# Fitting a minibinder to a mannose-6-phosphate isomerase domain

The surface covered by this binder is made largely of loops and strands, where exposed lysines and arginines surround a proline and a tryptophan. It belongs to a bacterial mannose-6-phosphate isomerase type II C-terminal domain-containing protein.

Target sequence: MIYNASPKVVTKPWGKELWLELNDRYCYKRIYLKAGTRTSYQYHEYKIETNYIIEGEAEVWLENENGGIEKIMMKANDIFNVRPPQKHRVIAKTDVILQEVSTPEVDDVIRIEDDSARGSGKIESEHKRILSGDVLPKKKSNKV

Starting binder, 64 residues: QPEIEPGSPEALRRFFRLAHEFAAEHDDPDERRAFLAESLDYARETHGLDDLTFEEFEAIVAAQ

Backbone model:
């Protein structure tokens, strides 16, 4: 019996997850997304989940029955369910807190490649500036 | 508040700053490397940074 357990903290490129419980029947997470970040566009083969928005505003992408994408603005107290193989994504418009209850398949994620950044000529120019100016030269000059 | 376009200079600055802060929370070098690998995958998909090696990415994150 566990009482007042400390959660496992898992950092992600977009924020972090507190794993409140993981057992052979379910996983329960509190998830923090930083404003302006997003999860991968993805689906699951087995994992079923319910997400409850605690705080903030998110644009949630959910595949509809026709294979199209519904882009839905959600806020505190809104709920969305995901069932395999539904493609989905969460885009944080503000800092977002949500809680997710799911089946226990925590590694069951299949990402759909999304080249929205790659499809812009603006992005190619920004790659060159970043590599040549604002980000790379500091480290190259460090001469390990 | 204004939306920041993926791959834009502002989006990349915020991304690398956040990656730096989160990487610093990992005391275990193997966990830190796994986080950085996941962050590079994110950067490639979301911000279009396909031309970076892992070592180049790690250096940029560290320089923030």
């Amino acid at each position: 019996m566990i009482y007042n357990a400390s959660p496992k903290v898992v950092t992600k490129p977009w924020g972090k997850e507190l794993w409140l419980e993981l057992n052979d029947r379910y996983c329960y997470k509190r998830i923090y997304l930083k404003a302006g970040t997003r999860t991968s566009y993805q689906y699951h083969e087995y994992k079923i989940e319910t997400n409850y928005i605690i705080e903030g505003e998110a644009e949630v992408w959910l595949e509809n029955e026709n294979g199209g994408i519904e882009k839905i603005m959600m806020k505190a107290n809104d709920i969305f369910n995901v069932r395999p193989p539904q493609k989905h994504r969460v885009i944080a418009k503000t800092d977002v807190i949500l809680q997710e209850v799911s089946t226990p398949e925590v590694d069951d994620v299949i990402r759909i490649e999304d080249d929205s950044a790659r499809g812009s000529g603006k992005i190619e120019s920004e790659h060159k500036r970043i590599l040549s100016g604002d980000v790379l030269p500091k480290k190259k000059s460090n001469k390990v | 508040q204004p939306e920041i376009e993926p791959g834009s200079p502002e989006a990349l600055r915020r991304f690398f700053r956040l990656a730096h802060e989160f990487a610093a929370e990992h005391d275990d070098p193997d966990e830190r490397r796994a986080f950085l690998a996941e962050s590079l995958d994110y950067a490639r998909e979301t911000h279009g940074l396909d031309d970076l090696t892992f070592e180049e990415f790690e250096a940029i994150v560290a320089a923030q």

All structures were predicted, and each effect came from comparing computed interfaces, with nothing measured.

At the start, the binder's second helix laid Phe35 against target Thr11 and Lys12, and Tyr42 against target Pro13 and Trp14. Binder Glu3, Glu38, Glu45 and Asp50 formed salt bridges with target Lys93, Lys12, Arg111 and Arg118, respectively. Each mutant added one swap to the running best.

## The second and third helices

Under A63E, the predicted interaction with the target was strongly disfavoured. Binder Ala63, in the third helix, had no stable contact with the target, and the glutamate mutant could not be placed reliably. The swap added bulk and charge, but the contacts did not explain the loss.

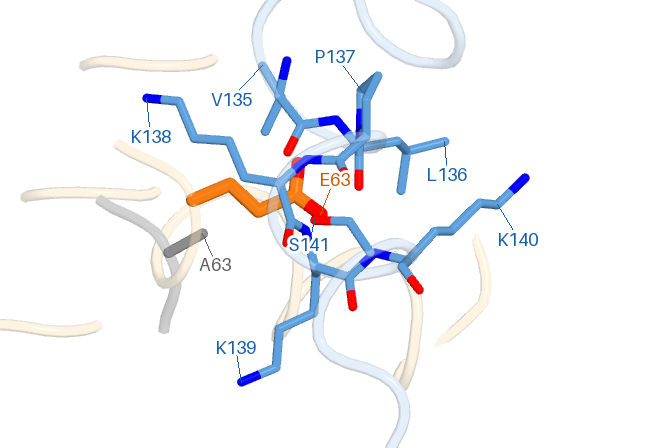
A63E near target Val135 to Ser141, with the old side chain in gray, the new one in orange and target residues in blue. Dashes in these pictures mark polar contacts in a single prediction; only those that persist from model to model count as bonds in the text.

For E45N, predicted affinity improved greatly. Binder Glu45, in the second helix, had paired with target Arg111, whereas the shorter, neutral asparagine only grazed target Arg38 and Ser116. The binder shifted, bringing its Gln1 against target Thr94. Its Glu3 traded the salt bridge with target Lys93 for simple packing and approached the like-charged target Glu57.

Two salt bridges were thus lost in a better design, perhaps because the original pairing had held the binder in a poorer overall position. E45N was carried forward.

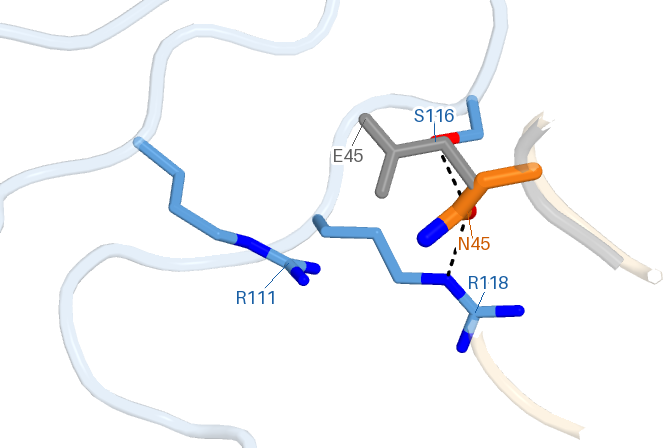
E45N with target Arg111, Ser116 and Arg118.

The computed verdict on I60V was a loss. Neither side chain at this third-helix position held a steady contact with the target, although the binder moved. Removing one carbon may have altered the binder's internal packing.

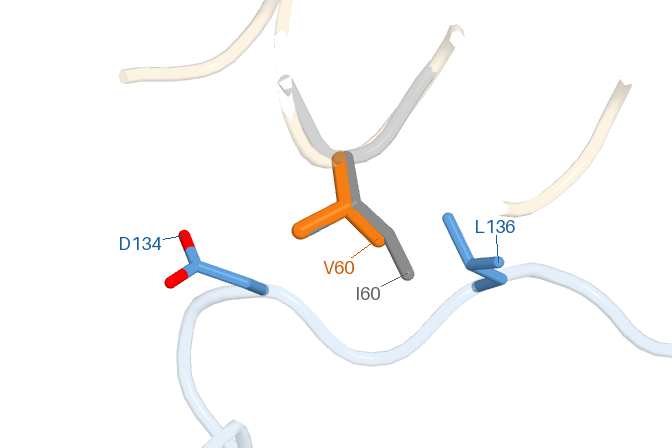
I60V with target Asp134 and Leu136.

With E56I, modelled binding was heavily disfavoured. Binder Glu56, also in the third helix, had no lasting target partner, and the mutant had no reliable placement. Replacing a charge with a branched hydrocarbon might have unsettled the helix, but the contacts gave no explanation.

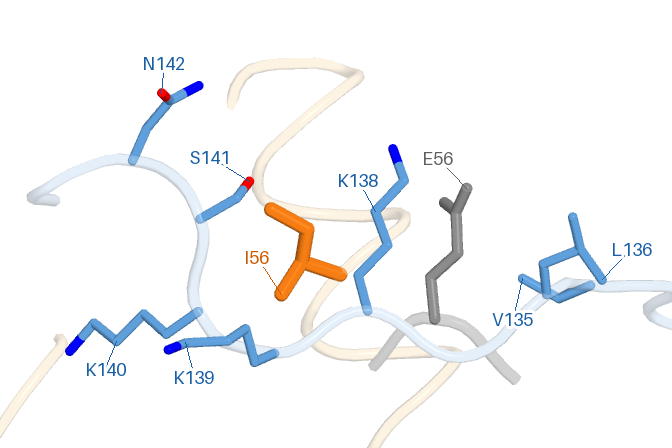
E56I near target Val135, Leu136 and Lys138 to Asn142.

## The first two helices and the target's lysines

For L18T, predicted affinity rose. Binder Leu18, in the first helix, had rested against target Lys34, and threonine kept that contact. A smaller, more polar side chain may have suited the lysine's charged surroundings. The running best became E45N+L18T.

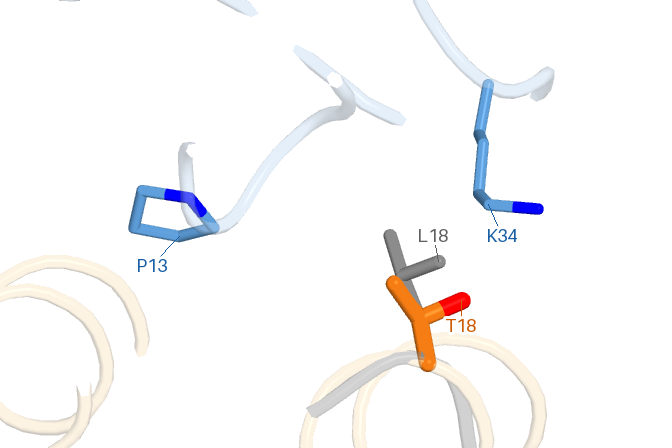
L18T with target Pro13 and Lys34.

F35Q came out as a large predicted loss. In the binder's second helix, Phe35 had covered target Thr11 and Lys12, while glutamine made only a hydrogen bond to Thr11. As the binder moved, its Phe22 reached target Lys12, but its His26 lost a hydrogen bond to target Thr11 and its Ser39 left target Pro13. The new polar bond apparently could not replace the broad face of an aromatic ring.

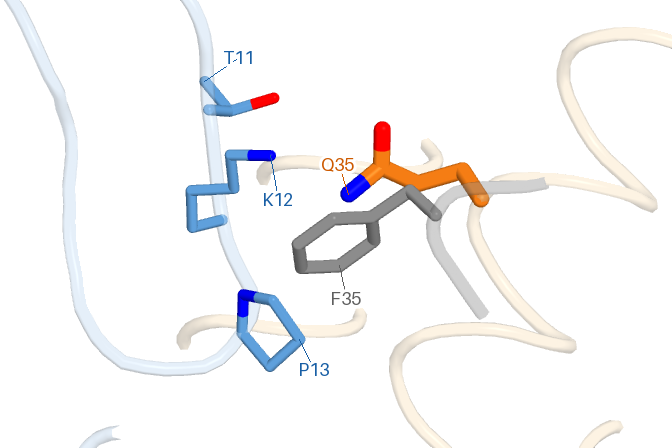
F35Q with target Thr11, Lys12 and Pro13.

Under R13A, the computed interaction was strongly disfavoured. Binder Arg13, in the first helix, had sat near the like-charged target Lys139, and alanine had no regular target partner. The binder shifted so that its Phe15 met target Pro13 and its Leu12 left target Ile130. Target Arg38 lost both a hydrogen bond with the backbone of binder Asn45 and packing from binder Thr46. Any relief of repulsion seems to have been outweighed by this rearrangement.

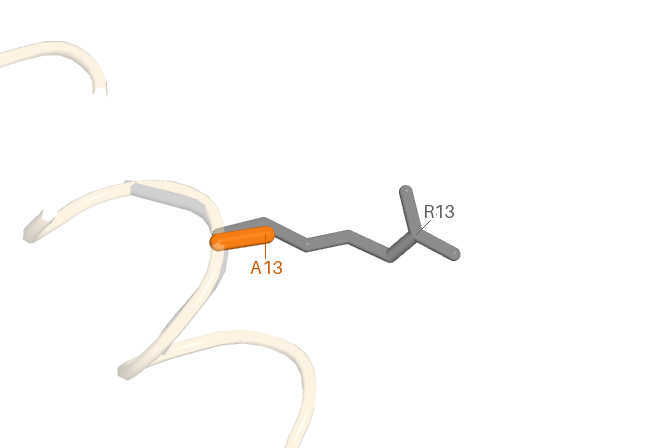
R13A, with no target residue near enough to draw.

## Binder loops and the edges of the interface

For P2L, predicted affinity fell sharply. Binder Pro2, in the opening loop, had brushed target Lys93 and Thr94, and leucine brushed only Lys93. In the shifted complex, binder Phe15 and Leu49 gained packing with target Pro13 and Ile123, while binder Leu12 left target Ile130. Hydrogen bonds from binder Gln1 to the target Asp95 backbone, and from the binder Asn45 backbone to target Arg38, disappeared. Proline's rigid ring may have kept the loop in register.

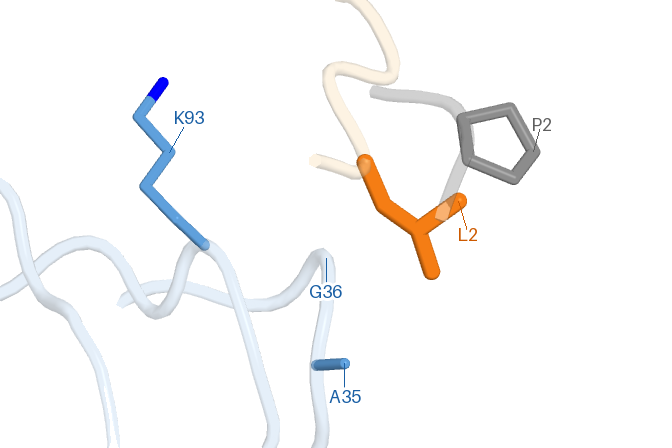
P2L with target Ala35, Gly36 and Lys93.

The modelled verdict on L52F was a large loss. Binder Leu52, in the loop after the second helix, had leaned on target Leu131, and with phenylalanine no dependable arrangement emerged. Both side chains are hydrophobic, so size or shape was the likelier problem.

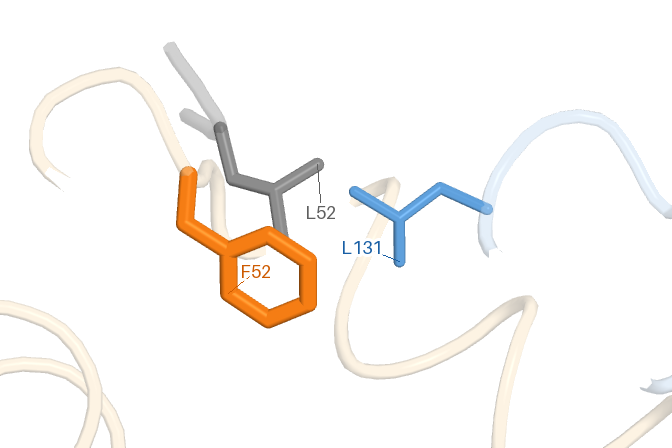
L52F with target Leu131.

Under Q1N, predicted binding was essentially unaffected. Gln1, at the binder's tip, had packed against target Thr94 and Asp95 and hydrogen-bonded to Asp95. The shorter amide kept the bond to the Asp95 backbone and made one to Thr94, plausibly an even trade. The accompanying shift parted binder Leu12 from target Ile130, and binder Leu52 and Ile60 from target Leu131. Gln1 was retained.

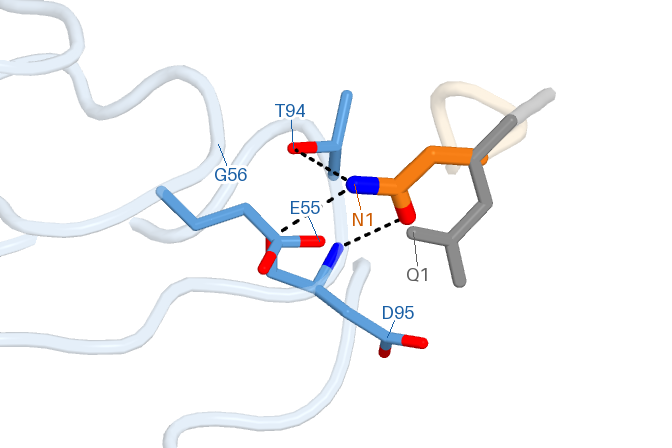
Q1N with target Glu55, Gly56, Thr94 and Asp95.

For R13Q, computed affinity held steady. Glutamine removed the positive charge near target Lys139 without finding a partner of its own. The binder moved, and its Leu12, Leu49 and Ile60 left target Ile130, His127 and Leu131, respectively. Reduced repulsion and lost packing may have cancelled, and the swap was not kept.

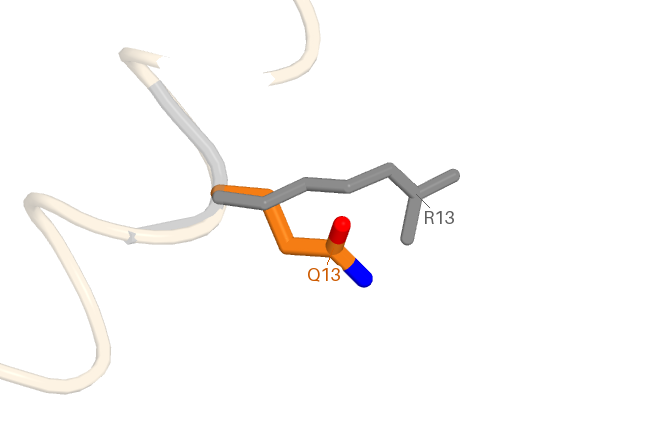
R13Q, with no target residue within drawing distance.

Q64W came out neutral in the prediction. The binder's last residue, Gln64, had no settled target contact, whereas tryptophan lay against target Ile130, Leu136 and Pro137. A large ring is a natural match for such a hydrophobic patch, but fixing a mobile chain end may have offered little net benefit. The running best was unchanged.

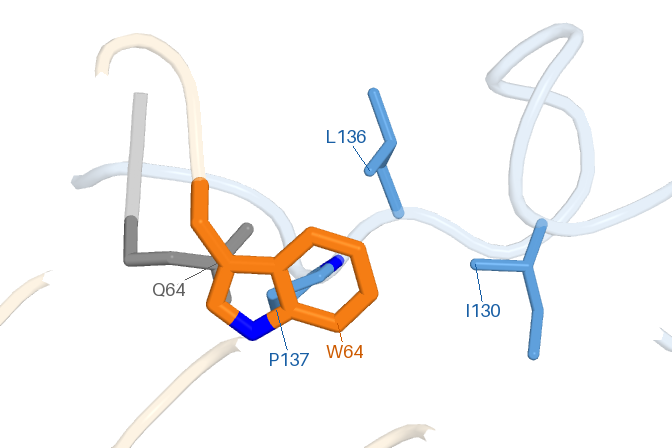
Q64W with target Ile130, Leu136 and Pro137.

With G7Q, the modelled interaction was strongly disfavoured. Binder Gly7, in the loop before the first helix, had no persistent target contact, yet the mutant could not be docked with confidence. Glycine allows backbone angles that other residues resist, and this turn may have needed them.

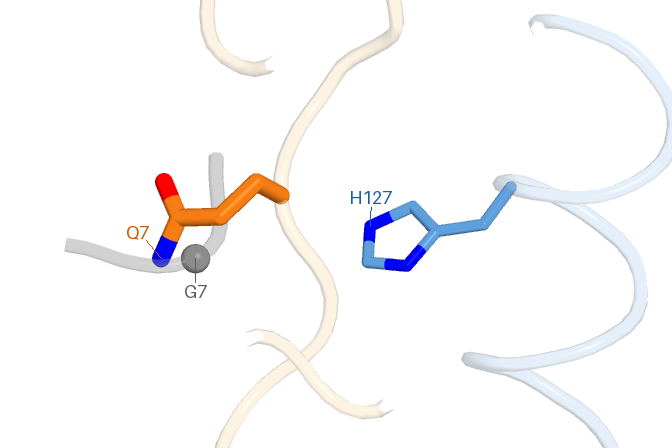
G7Q with target His127.

For R13Y, predicted affinity stayed about level. Tyrosine removed the charge near target Lys139 but made no stable contact. The binder shifted, its Leu49 leaving target His127 and its Leu52 and Ile60 leaving target Leu131. The ring brought no evident advantage and was not carried forward.

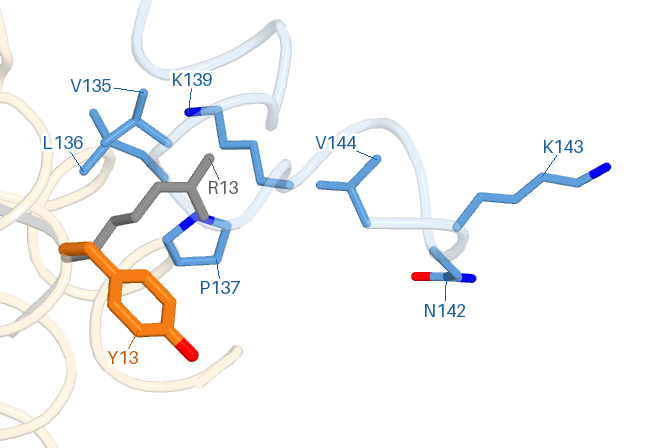
R13Y near target residues including Leu136, Pro137 and Lys139.

The computed verdict on Q64R was a large loss. Like glutamine, arginine at the binder's end held no steady target contact, but the binder moved and its Ser39 left target Pro13. Extra positive charge might have been unwelcome near the target's lysine-rich tail, although no contact showed this.

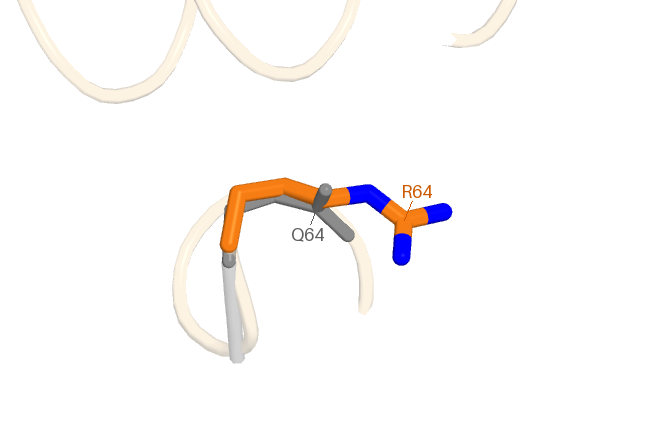
Q64R, with no target residue close enough to show.

Under R13E, the predicted interaction was little affected, and arginine stayed. Glutamate formed no lasting salt bridge with target Lys139, and binder Leu12 slipped off target Ile130. Position 13 had now accepted positive, negative, neutral and aromatic side chains, but not alanine, which suggested that size mattered more than charge.

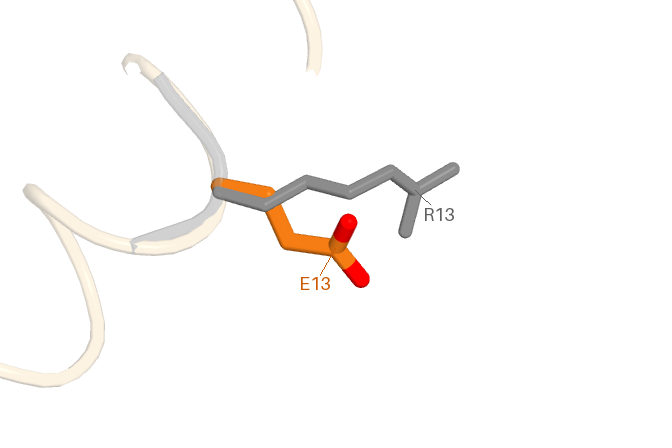
R13E, with no target residue in drawing range.

## Around target Arg38 and Ile123

For P6V, predicted affinity improved. Binder Pro6, in the opening loop, had touched target Gly36, Arg38 and Ile91. Valine lay along target Gly36, Thr37 and Arg38, while elsewhere binder Ile60 left target Leu131. A small branched side chain on a freer backbone may have followed this target loop more closely. P6V joined the running best.

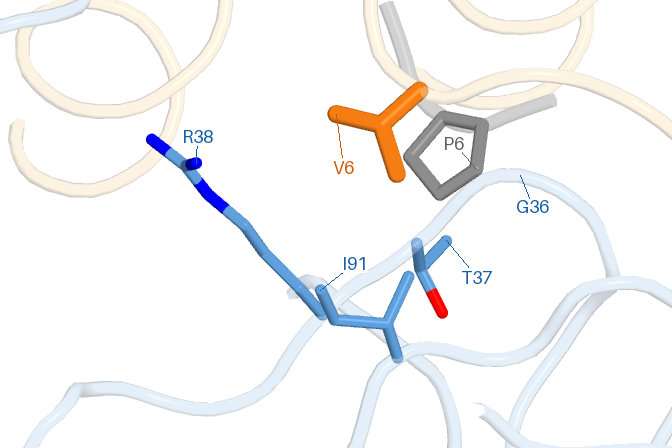
P6V with target Gly36, Thr37, Arg38 and Ile91.

The modelled result for H47F was neutral. Binder His47, in the second helix, had only skimmed target Ile123, and phenylalanine found no steady contact, while binder Thr46 came away from target Arg38. The more hydrophobic ring apparently had little to bury itself against, and it was not kept.

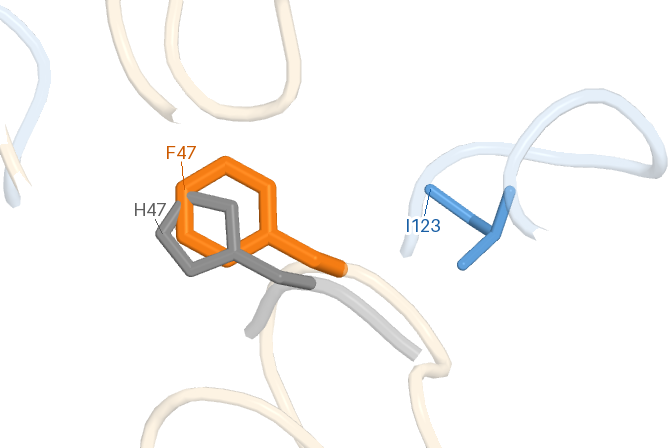
H47F with target Ile123.

## The whole interface

The best design overall was P6V+L18T+E45N. It had a confidently modelled interface and was predicted to bind far better than the start.

Final sequence: QPEIEVGSPEALRRFFRTAHEFAAEHDDPDERRAFLAESLDYARNTHGLDDLTFEEFEAIVAAQ

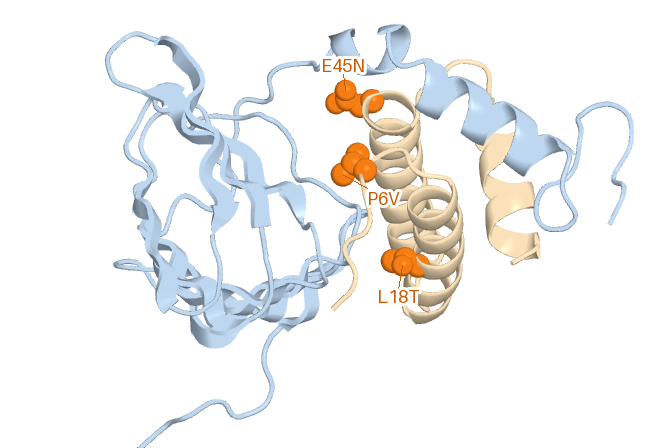
The final complex, with the target in pale blue, the binder in pale orange and the side chains from P6V, L18T and E45N as orange spheres.

The predictions favoured aromatic cover for the target stretch from Thr11 to Lys16, supplied by binder Phe22, Phe35 and Tyr42, although only Phe35 was tested. Beside these rings, binder His26 hydrogen-bonded to target Thr11, and binder Glu38 paired with target Lys12.

Along target Lys34 to Arg38, they favoured modest, uncharged binder side chains: valine at 6, threonine at 18 and asparagine at 45. Backbone hydrogen bonds tied binder Ile4 to target Gly36 and Lys93, and binder Asn45 to target Arg38. On the remaining flank, the hydrophobic binder residues Leu12, Phe16 and Leu49 met target Ile130, Leu136 and His127.

The predictions also favoured keeping binder Pro2, Gly7, Leu52, Glu56 and Ile60, along with a sizeable side chain at 13. They argued against glutamine at 35, a larger aromatic side chain at 52, glutamate at 63 and arginine at 64. Several of these positions made little or no contact with the target, so lying outside the interface did not make a residue safe to swap.